# Reading the interface of a minibinder for a DUF2059 protein

The target is a DUF2059 domain-containing protein from *Phenylobacterium aquaticum*, possibly just one domain of it: MALAKRYIELSHLPDTMAGMLKSLIPAMLDQMSKGNPKATPEIKAAISGAVLEASPAMVQKLIDRAIPIYAETYSDEELEAIIAFVGSPAGQAMIAKAPLVTAKLTPAMIDIMPAFQADVLVRMCAKIDCTGMRPAAKPSAS

The starting binder is a 74-residue minibinder: SELERLLERLRAEGDDDDVAAVLELADELAKKVYYVLDVAIQMHFGGPPVGSSPDAREAADLVEAYFLAQAERS

Co-folded model of the target and the binder:
Amino acid sequence: MALAKRYIELSHLPDTMAGMLKSLIPAMLDQMSKGNPKATPEIKAAISGAVLEASPAMVQKLIDRAIPIYAETYSDEELEAIIAFVGSPAGQAMIAKAPLVTAKLTPAMIDIMPAFQADVLVRMCAKIDCTGMRPAAKPSAS
Amino acid sequence: SELERLLERLRAEGDDDDVAAVLELADELAKKVYYVLDVAIQMHFGGPPVGSSPDAREAADLVEAYFLAQAERS
Repeated sequence: MALAKRYIELSHLPDTMAGMLKSLIPAMLDQMSKGNPKATPEIKAAISGAVLEASPAMVQKLIDRAIPIYAETYSDEELEAIIAFVGSPAGQAMIAKAPLVTAKLTPAMIDIMPAFQADVLVRMCAKIDCTGMRPAAKPSAS
Repeated sequence: SELERLLERLRAEGDDDDVAAVLELADELAKKVYYVLDVAIQMHFGGPPVGSSPDAREAADLVEAYFLAQAERS
């Protein structure tokens, strides 16, 4: 429990989420309210303010629910080693950059699933007659 | 709060449909914020990709764009 809490504290999760929400909410609200005459700038500001005010409590609830899961899943020895690394300069850099790496991986890997599906099809068609069977580049069923 | 004062003003102006529309928009934003936080937390800890639901993929697109933009500004 205490070690799991320490690990999550080193992530700086509440501050990161608050910064992200302040940046994203205007665009999200604009898109949701396209063509809505009731969504004046005053109303959008009031809604975004209320959501931002409520968000820290939700983030804390997510953290409180995560703590026992980490404590149950990892041994104390594992958590102590994780905390030592995460508390180091390299560990902090890894945490801060993990979402960036994930965001860059998504476009870098976009063709892997289609290529895998095509490879599987080639291997299957080496064993069975696939005449007339072809994965569509877009949906062809109606 | 500012939202409470706004809703009270809209009620005093006599249009319950306006109040309902504002509350519905706030509820939809709260739901999307939850998905965005869920995605960002998983990405922050290096977790697996979010599920395939349209809401989860939309949230992932927004979160990915946010962090790419933050990296360009720093």

The site is mostly helical and rich in methionine, leucine and isoleucine. The binder's long second helix runs across target Met17, Met20, Leu21, Met28 and Ile47. Its first helix lies near target Glu42 and Ile43, while its third reaches from target Met20 to Pro99 and Ala103.

Everything said here about structures and binding comes from computed predictions, and none of it has been measured. Each candidate is made from, and compared with, the best design so far, called the working design. Residues belong to the binder unless marked as the target's.

## The binder's loops

What does Asp15Gln do in the loop between the first two helices?

Predicted affinity is about the same. Neither side chain keeps a steady contact with the target, which probably explains why removing the charge matters so little. The starting binder remains the working design.

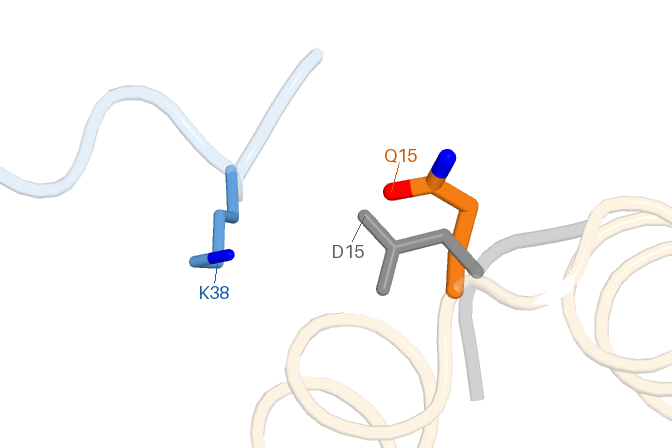
Asp15Gln near target Lys38, with the old side chain in gray, the new one in orange and target residues in blue. These views use one predicted model apiece and draw its polar contacts as dashes; the text counts only contacts that most of the models share.

How does Pro48Met, in the loop after the second helix, compare?

The modelled interaction gets stronger. Proline has no lasting contact, whereas the long, nonpolar methionine reaches target Leu105. Elsewhere, Ile41 picks up target Met17 and His44 picks up target Thr16. The gain could come from the new packing, from freeing the backbone of proline's ring, or both. Met48 enters the working design.

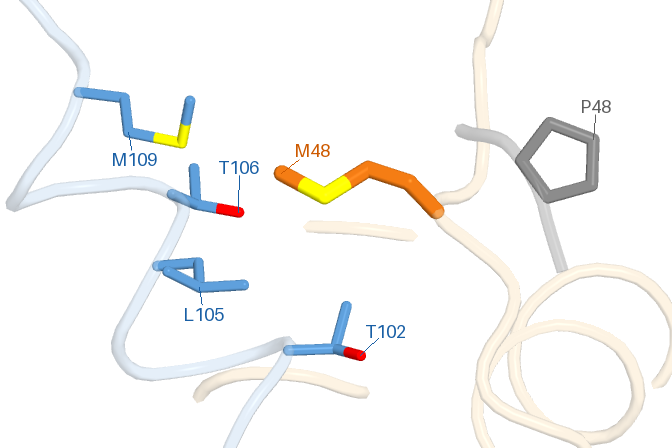
Pro48Met with target Thr102, Leu105, Thr106 and Met109.

What happens with Asp15Asn/Met48Val, a change in each loop?

Predicted affinity holds level. Position 15 still sits clear of the target. The shorter valine gives up target Leu105 and only grazes target Thr102, and Ile41 loses target Met17. This suggests that methionine's reach is not the whole reason it improves on proline. Neither change is kept.

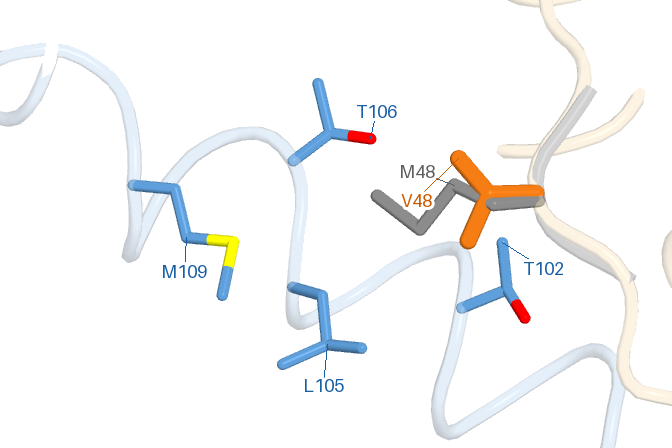
Met48Val with target Thr102, Leu105, Thr106 and Met109.

## The second and third helices

What follows from Leu29Pro/Leu68His, in the second and third helices respectively?

The modelled interaction gets far weaker, and the binder can no longer be placed with confidence. In the working design, Leu29 nestles among target Met28, Leu29, Met32 and Val51, while Leu68 rests on target Ala103 and Lys104. Proline lacks the backbone NH that a helix uses for hydrogen bonding, making it the likelier culprit, although the more polar histidine may contribute. Both are discarded.

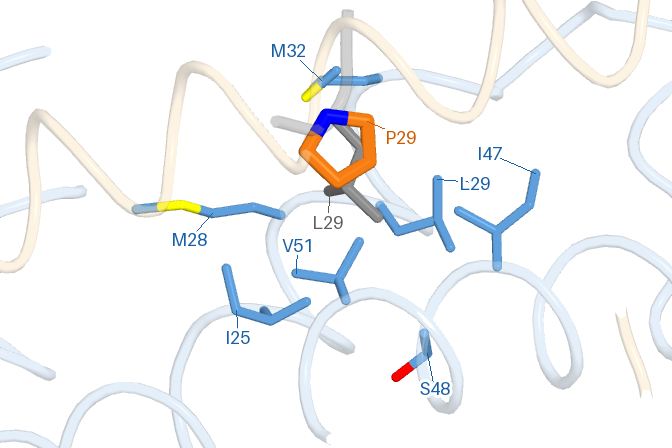
Leu29Pro with target Met28, Leu29, Met32, Val51 and their neighbours.

How does the design respond to Leu37Val/Gly46Arg, in the second helix and the loop beyond it?

Predicted affinity is lower, so the pair is dropped. Valine meets the same target residues as leucine (Met17, Leu21, Met58 and Val59), but may fill the space less well. Arginine finds no steady partner where glycine brushes target Ala98. Nearby packing shifts: His44 and Phe45 gain contacts, while Ile41 loses target Leu13 and Met17, and Met43 loses target Ala103. Either change could be responsible.

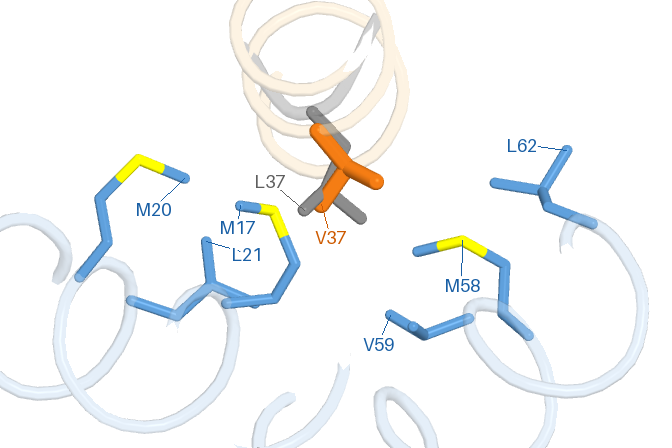
Leu37Val with target Met17, Leu21, Met58, Val59 and their neighbours.

What is the effect of Tyr66Trp in the third helix?

The modelled interaction is essentially unchanged. The larger ring keeps target Met20 and Leu24 and trades target Ser23 for Thr16 and Gly19. Meanwhile, Ile41 slips off target Met17 and Met48 off target Leu105. Gains and losses appear to balance, and tyrosine stays for now.

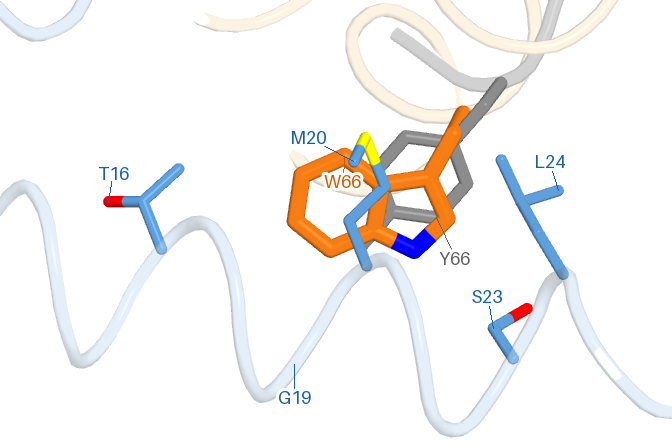
Tyr66Trp with target Thr16, Gly19, Met20, Ser23 and Leu24.

And what of Ala60Tyr/Tyr66Trp, both in that helix?

Predicted affinity is higher. Ala60 makes no steady contact, but tyrosine, with its broad ring and hydroxyl, both leans on target Thr106 and hydrogen-bonds to it. Met48 also gains that threonine. Trp66 covers target Thr16, Gly19 and Met20, while Val33, Val36 and Leu37 lose some packing. Since Tyr66Trp alone makes little difference, the benefit probably comes from Tyr60, by itself or in concert with the tryptophan. Both are carried forward.

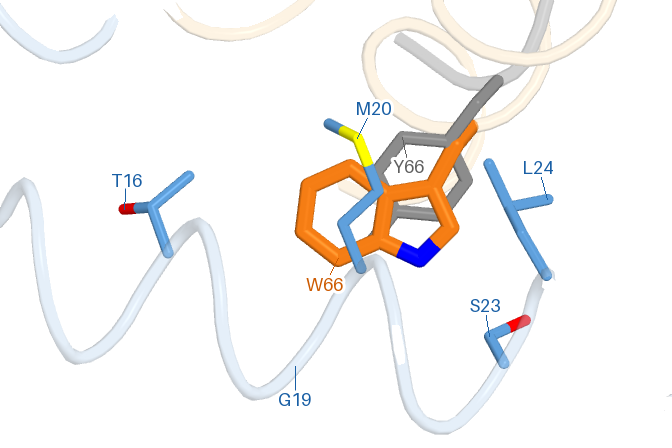
Tyr66Trp in the paired candidate, with target Thr16, Gly19, Met20, Ser23 and Leu24.

## Around target Lys38 and Met20

Where does Asp18Phe/Leu62Ala/Phe67Gln, spread over the second and third helices, leave the design?

It leaves predicted affinity far lower. Phe18 lies against target Lys38 and Ile43 but cannot form aspartate's salt bridge to the lysine. Ala62 gives up target Met28 and scarcely reaches target Leu24. Gln67 keeps target Pro99 but loses target Thr16 and Met20, which the phenyl ring covers. Met43 also lets go of target Pro99 and Thr102. Lost nonpolar packing is a plausible cause, though the changes cannot be judged separately. None is adopted.

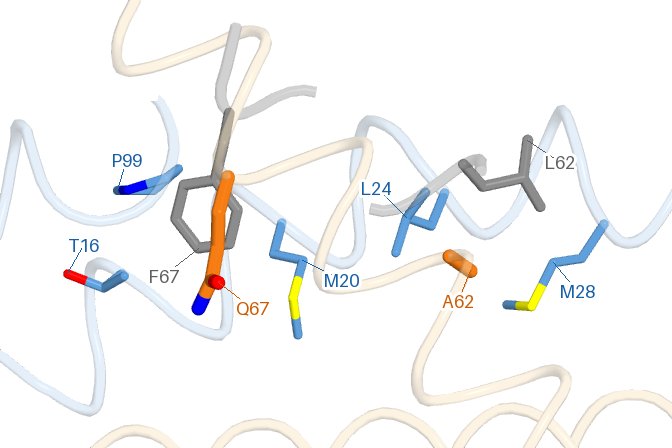
Phe67Gln and Leu62Ala with target Thr16, Met20, Leu24, Met28 and Pro99.

What comes of Arg9Asn/Val33Ile/Gly46Ala, in the first helix, second helix and following loop?

The modelled interaction weakens sharply, with no reliable bound arrangement. Neutral asparagine cannot reproduce Arg9's salt bridge to target Glu42. Isoleucine adds bulk where Val33 meets target Ile25, and alanine restricts the backbone where Gly46 skims target Ala98 and Thr102. Any of these might matter, and the working design stands.

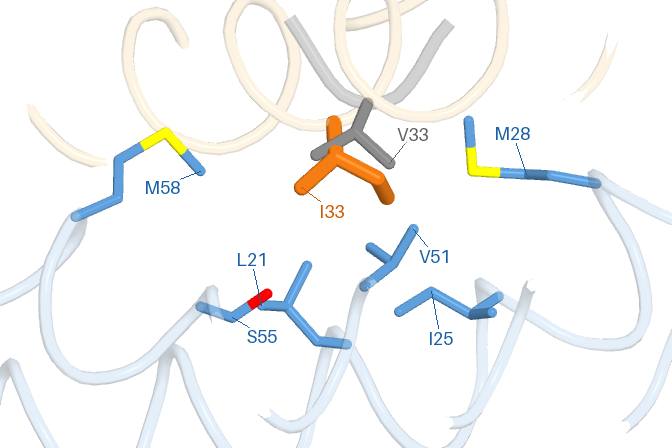
Val33Ile with target Leu21, Ile25, Met28, Val51 and their neighbours.

How does Asp18Glu/Gly46Trp fare, at opposite ends of the second helix?

Predicted affinity falls steeply, again without a trustworthy placement. Glutamate retains the charge that pairs Asp18 with target Lys38, so it is chemically the milder change. Tryptophan puts a large ring where glycine passes close to target Ala98 and Thr102. Crowding or loop strain is a reasonable guess, but an untested one. The candidate is set aside.

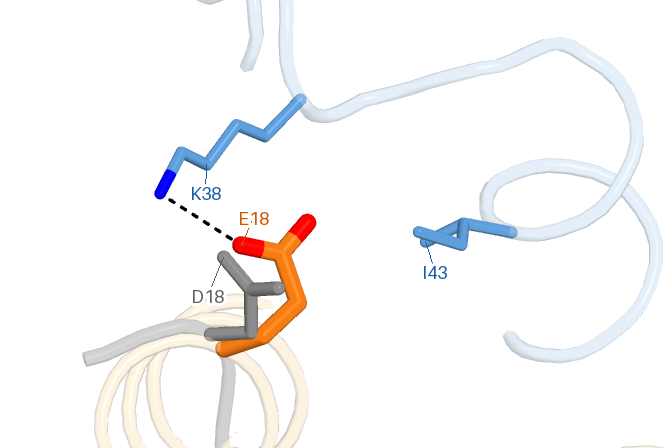
Asp18Glu with target Lys38 and Ile43.

What does Ala40Leu/Gly47Ala do to the second helix and the adjoining loop?

It makes the modelled interaction weaker. Leucine adds target Thr16 to alanine's contacts with target Met17 and Met20, and Val36 gains target Met20, but Phe67 loses it. At position 47, the backbone hydrogen bond to target Thr102 gives way to a faint touch. The extra packing may not repay that lost bond, or leucine may crowd its neighbours. Ala40 and Gly47 remain.

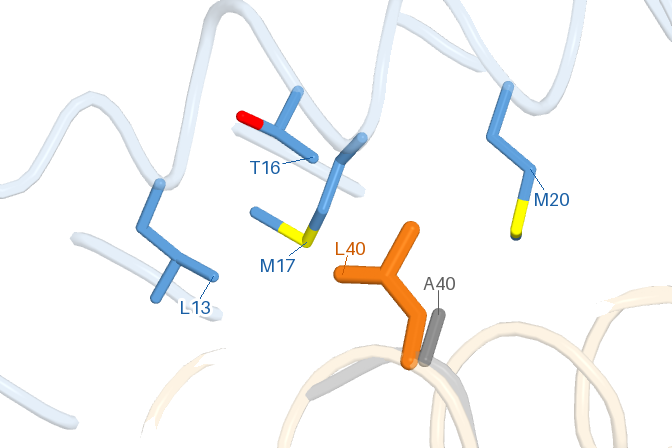
Ala40Leu with target Leu13, Thr16, Met17 and Met20.

What about Val36Ile/Phe67Ala, in the second and third helices?

Predicted affinity is much lower, and no convincing complex emerges. Isoleucine adds just one carbon where Val36 meets target Met28, whereas alanine removes the whole ring that spans target Thr16, Met20 and Pro99. The ring's loss is the more obvious suspect, though neither change is tested alone. Both are rejected.

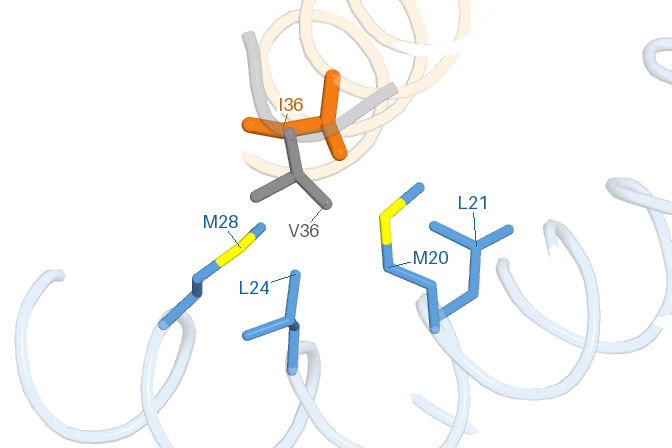
Val36Ile with target Met20, Leu21, Leu24 and Met28.

How does the design behave with Asp17Glu/Ala21Leu/Gly51Leu, early in the second helix and in the loop after it?

The modelled interaction gets stronger. Asp17 hardly reaches target Lys38, but the longer glutamate forms a salt bridge with it. Leu21 lies against the same lysine as alanine does, offering more surface to its hydrocarbon stem. Position 51 stays off the target, and Met48 loses target Met109. Better engagement of the lysine is a plausible explanation, although no single change can claim the gain. All three join the working design.

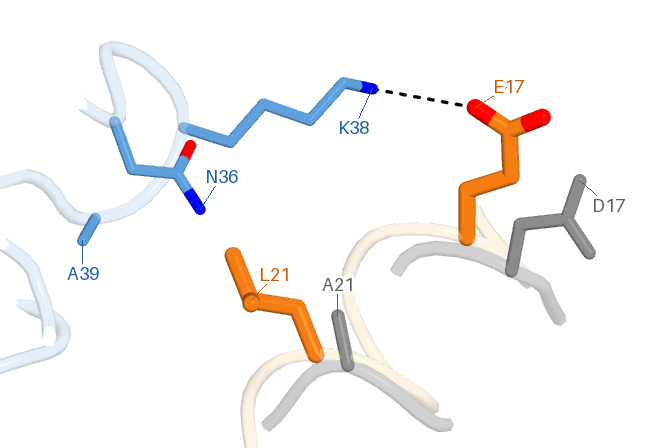
Ala21Leu and Asp17Glu with target Asn36, Lys38 and Ala39.

## The third and second helices

What does Phe67Tyr do in the third helix?

Predicted affinity scarcely moves. Tyrosine covers target Thr16, Met20 and Pro99 just as phenylalanine does, suggesting that the ring does the work and the hydroxyl is merely accommodated. Phe67 is retained.

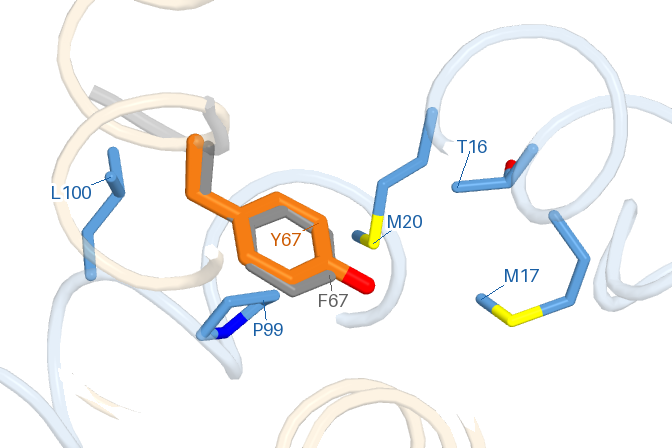
Phe67Tyr with target Thr16, Met17, Met20, Pro99 and Leu100.

What results from Asp18Leu/Val33Ile/Met48Val, along the second helix and the following loop?

The modelled interaction stays about as strong. With Glu17 bridging to target Lys38, Asp18 now only brushes the lysine, and leucine instead rests against it and target Ile43. Ile33 keeps target Ile25 but loses target Leu21. Val48 preserves the contacts with target Leu105 and Thr106, and the Gly46 backbone gains a hydrogen bond to target Thr102. Isoleucine at 33 is tolerated here, which shifts suspicion for the earlier collapse toward Arg9Asn or Gly46Ala. The working design is unchanged.

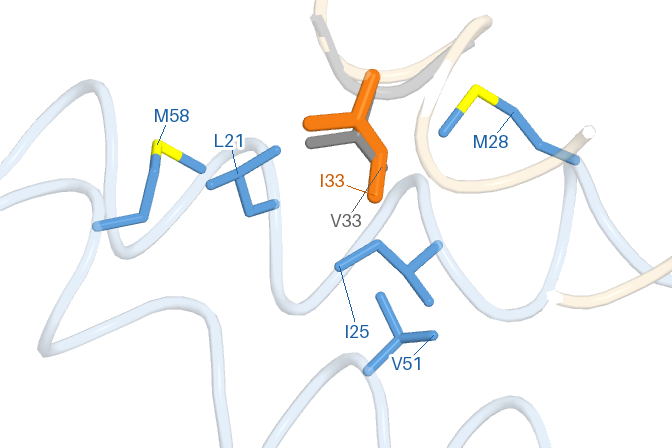
Val33Ile with target Leu21, Ile25, Met28, Val51 and Met58.

What is the outcome of Ala26Val/Ala71Gly, in the second and third helices?

Predicted affinity is similar. Valine turns a glancing contact with target Ile47 into proper packing, while glycine nearly loses target Leu100. Leu68 gains target Ala103, and Met48 loses target Leu105. These small shifts may cancel, and neither change is taken up.

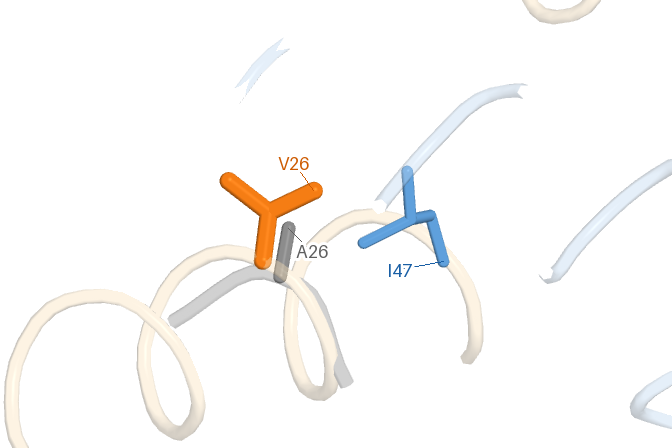
Ala26Val with target Ile47.

## What this target wants from a binder

The best design carries Asp17Glu/Ala21Leu/Pro48Met/Gly51Leu/Ala60Tyr/Tyr66Trp. Its predicted affinity is far higher than the starting binder's, and its interface is modelled with confidence.

Its sequence is: SELERLLERLRAEGDDEDVALVLELADELAKKVYYVLDVAIQMHFGGMPVLSSPDAREAYDLVEAWFLAQAERS

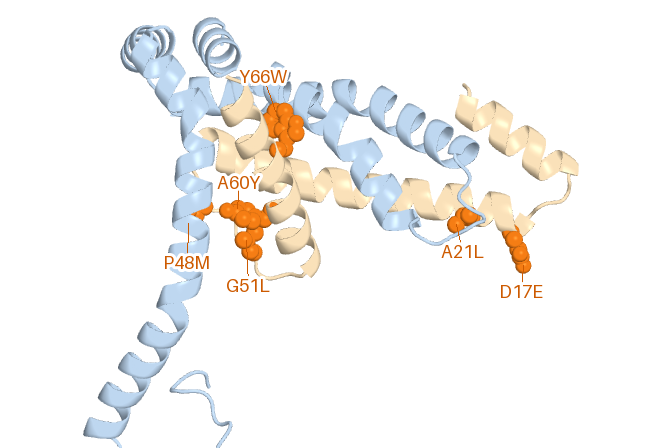
The final complex, with the target in pale blue, the binder in pale orange and the side chains that differ from the start as orange spheres.

The predictions favor an unbroken second helix with a nonpolar face, in which Leu29, Val33, Val36, Leu37 and a small Ala40 meet the target's methionines and aliphatic residues. On the third helix, they favor Leu62 against target Met28, an aromatic ring (phenylalanine or tyrosine) at 67 between target Met20 and Pro99, and Tyr60 on target Thr106 alongside Trp66. Position 48 does better with methionine than proline, and valine also appears to serve.

At the edge, the favored arrangement pairs Arg9 with target Glu42, and sets Glu17 and Leu21 against target Lys38. Position 15 is indifferent to the polar side chains tried.

The predictions argue against proline within the second helix, shrinking the side chains at 37, 62 or 67, enlarging Ala40, removing Arg9's charge, and replacing Gly46 or Gly47. Each of these cautions comes from a candidate with several changes, so it marks a risk rather than an established cause.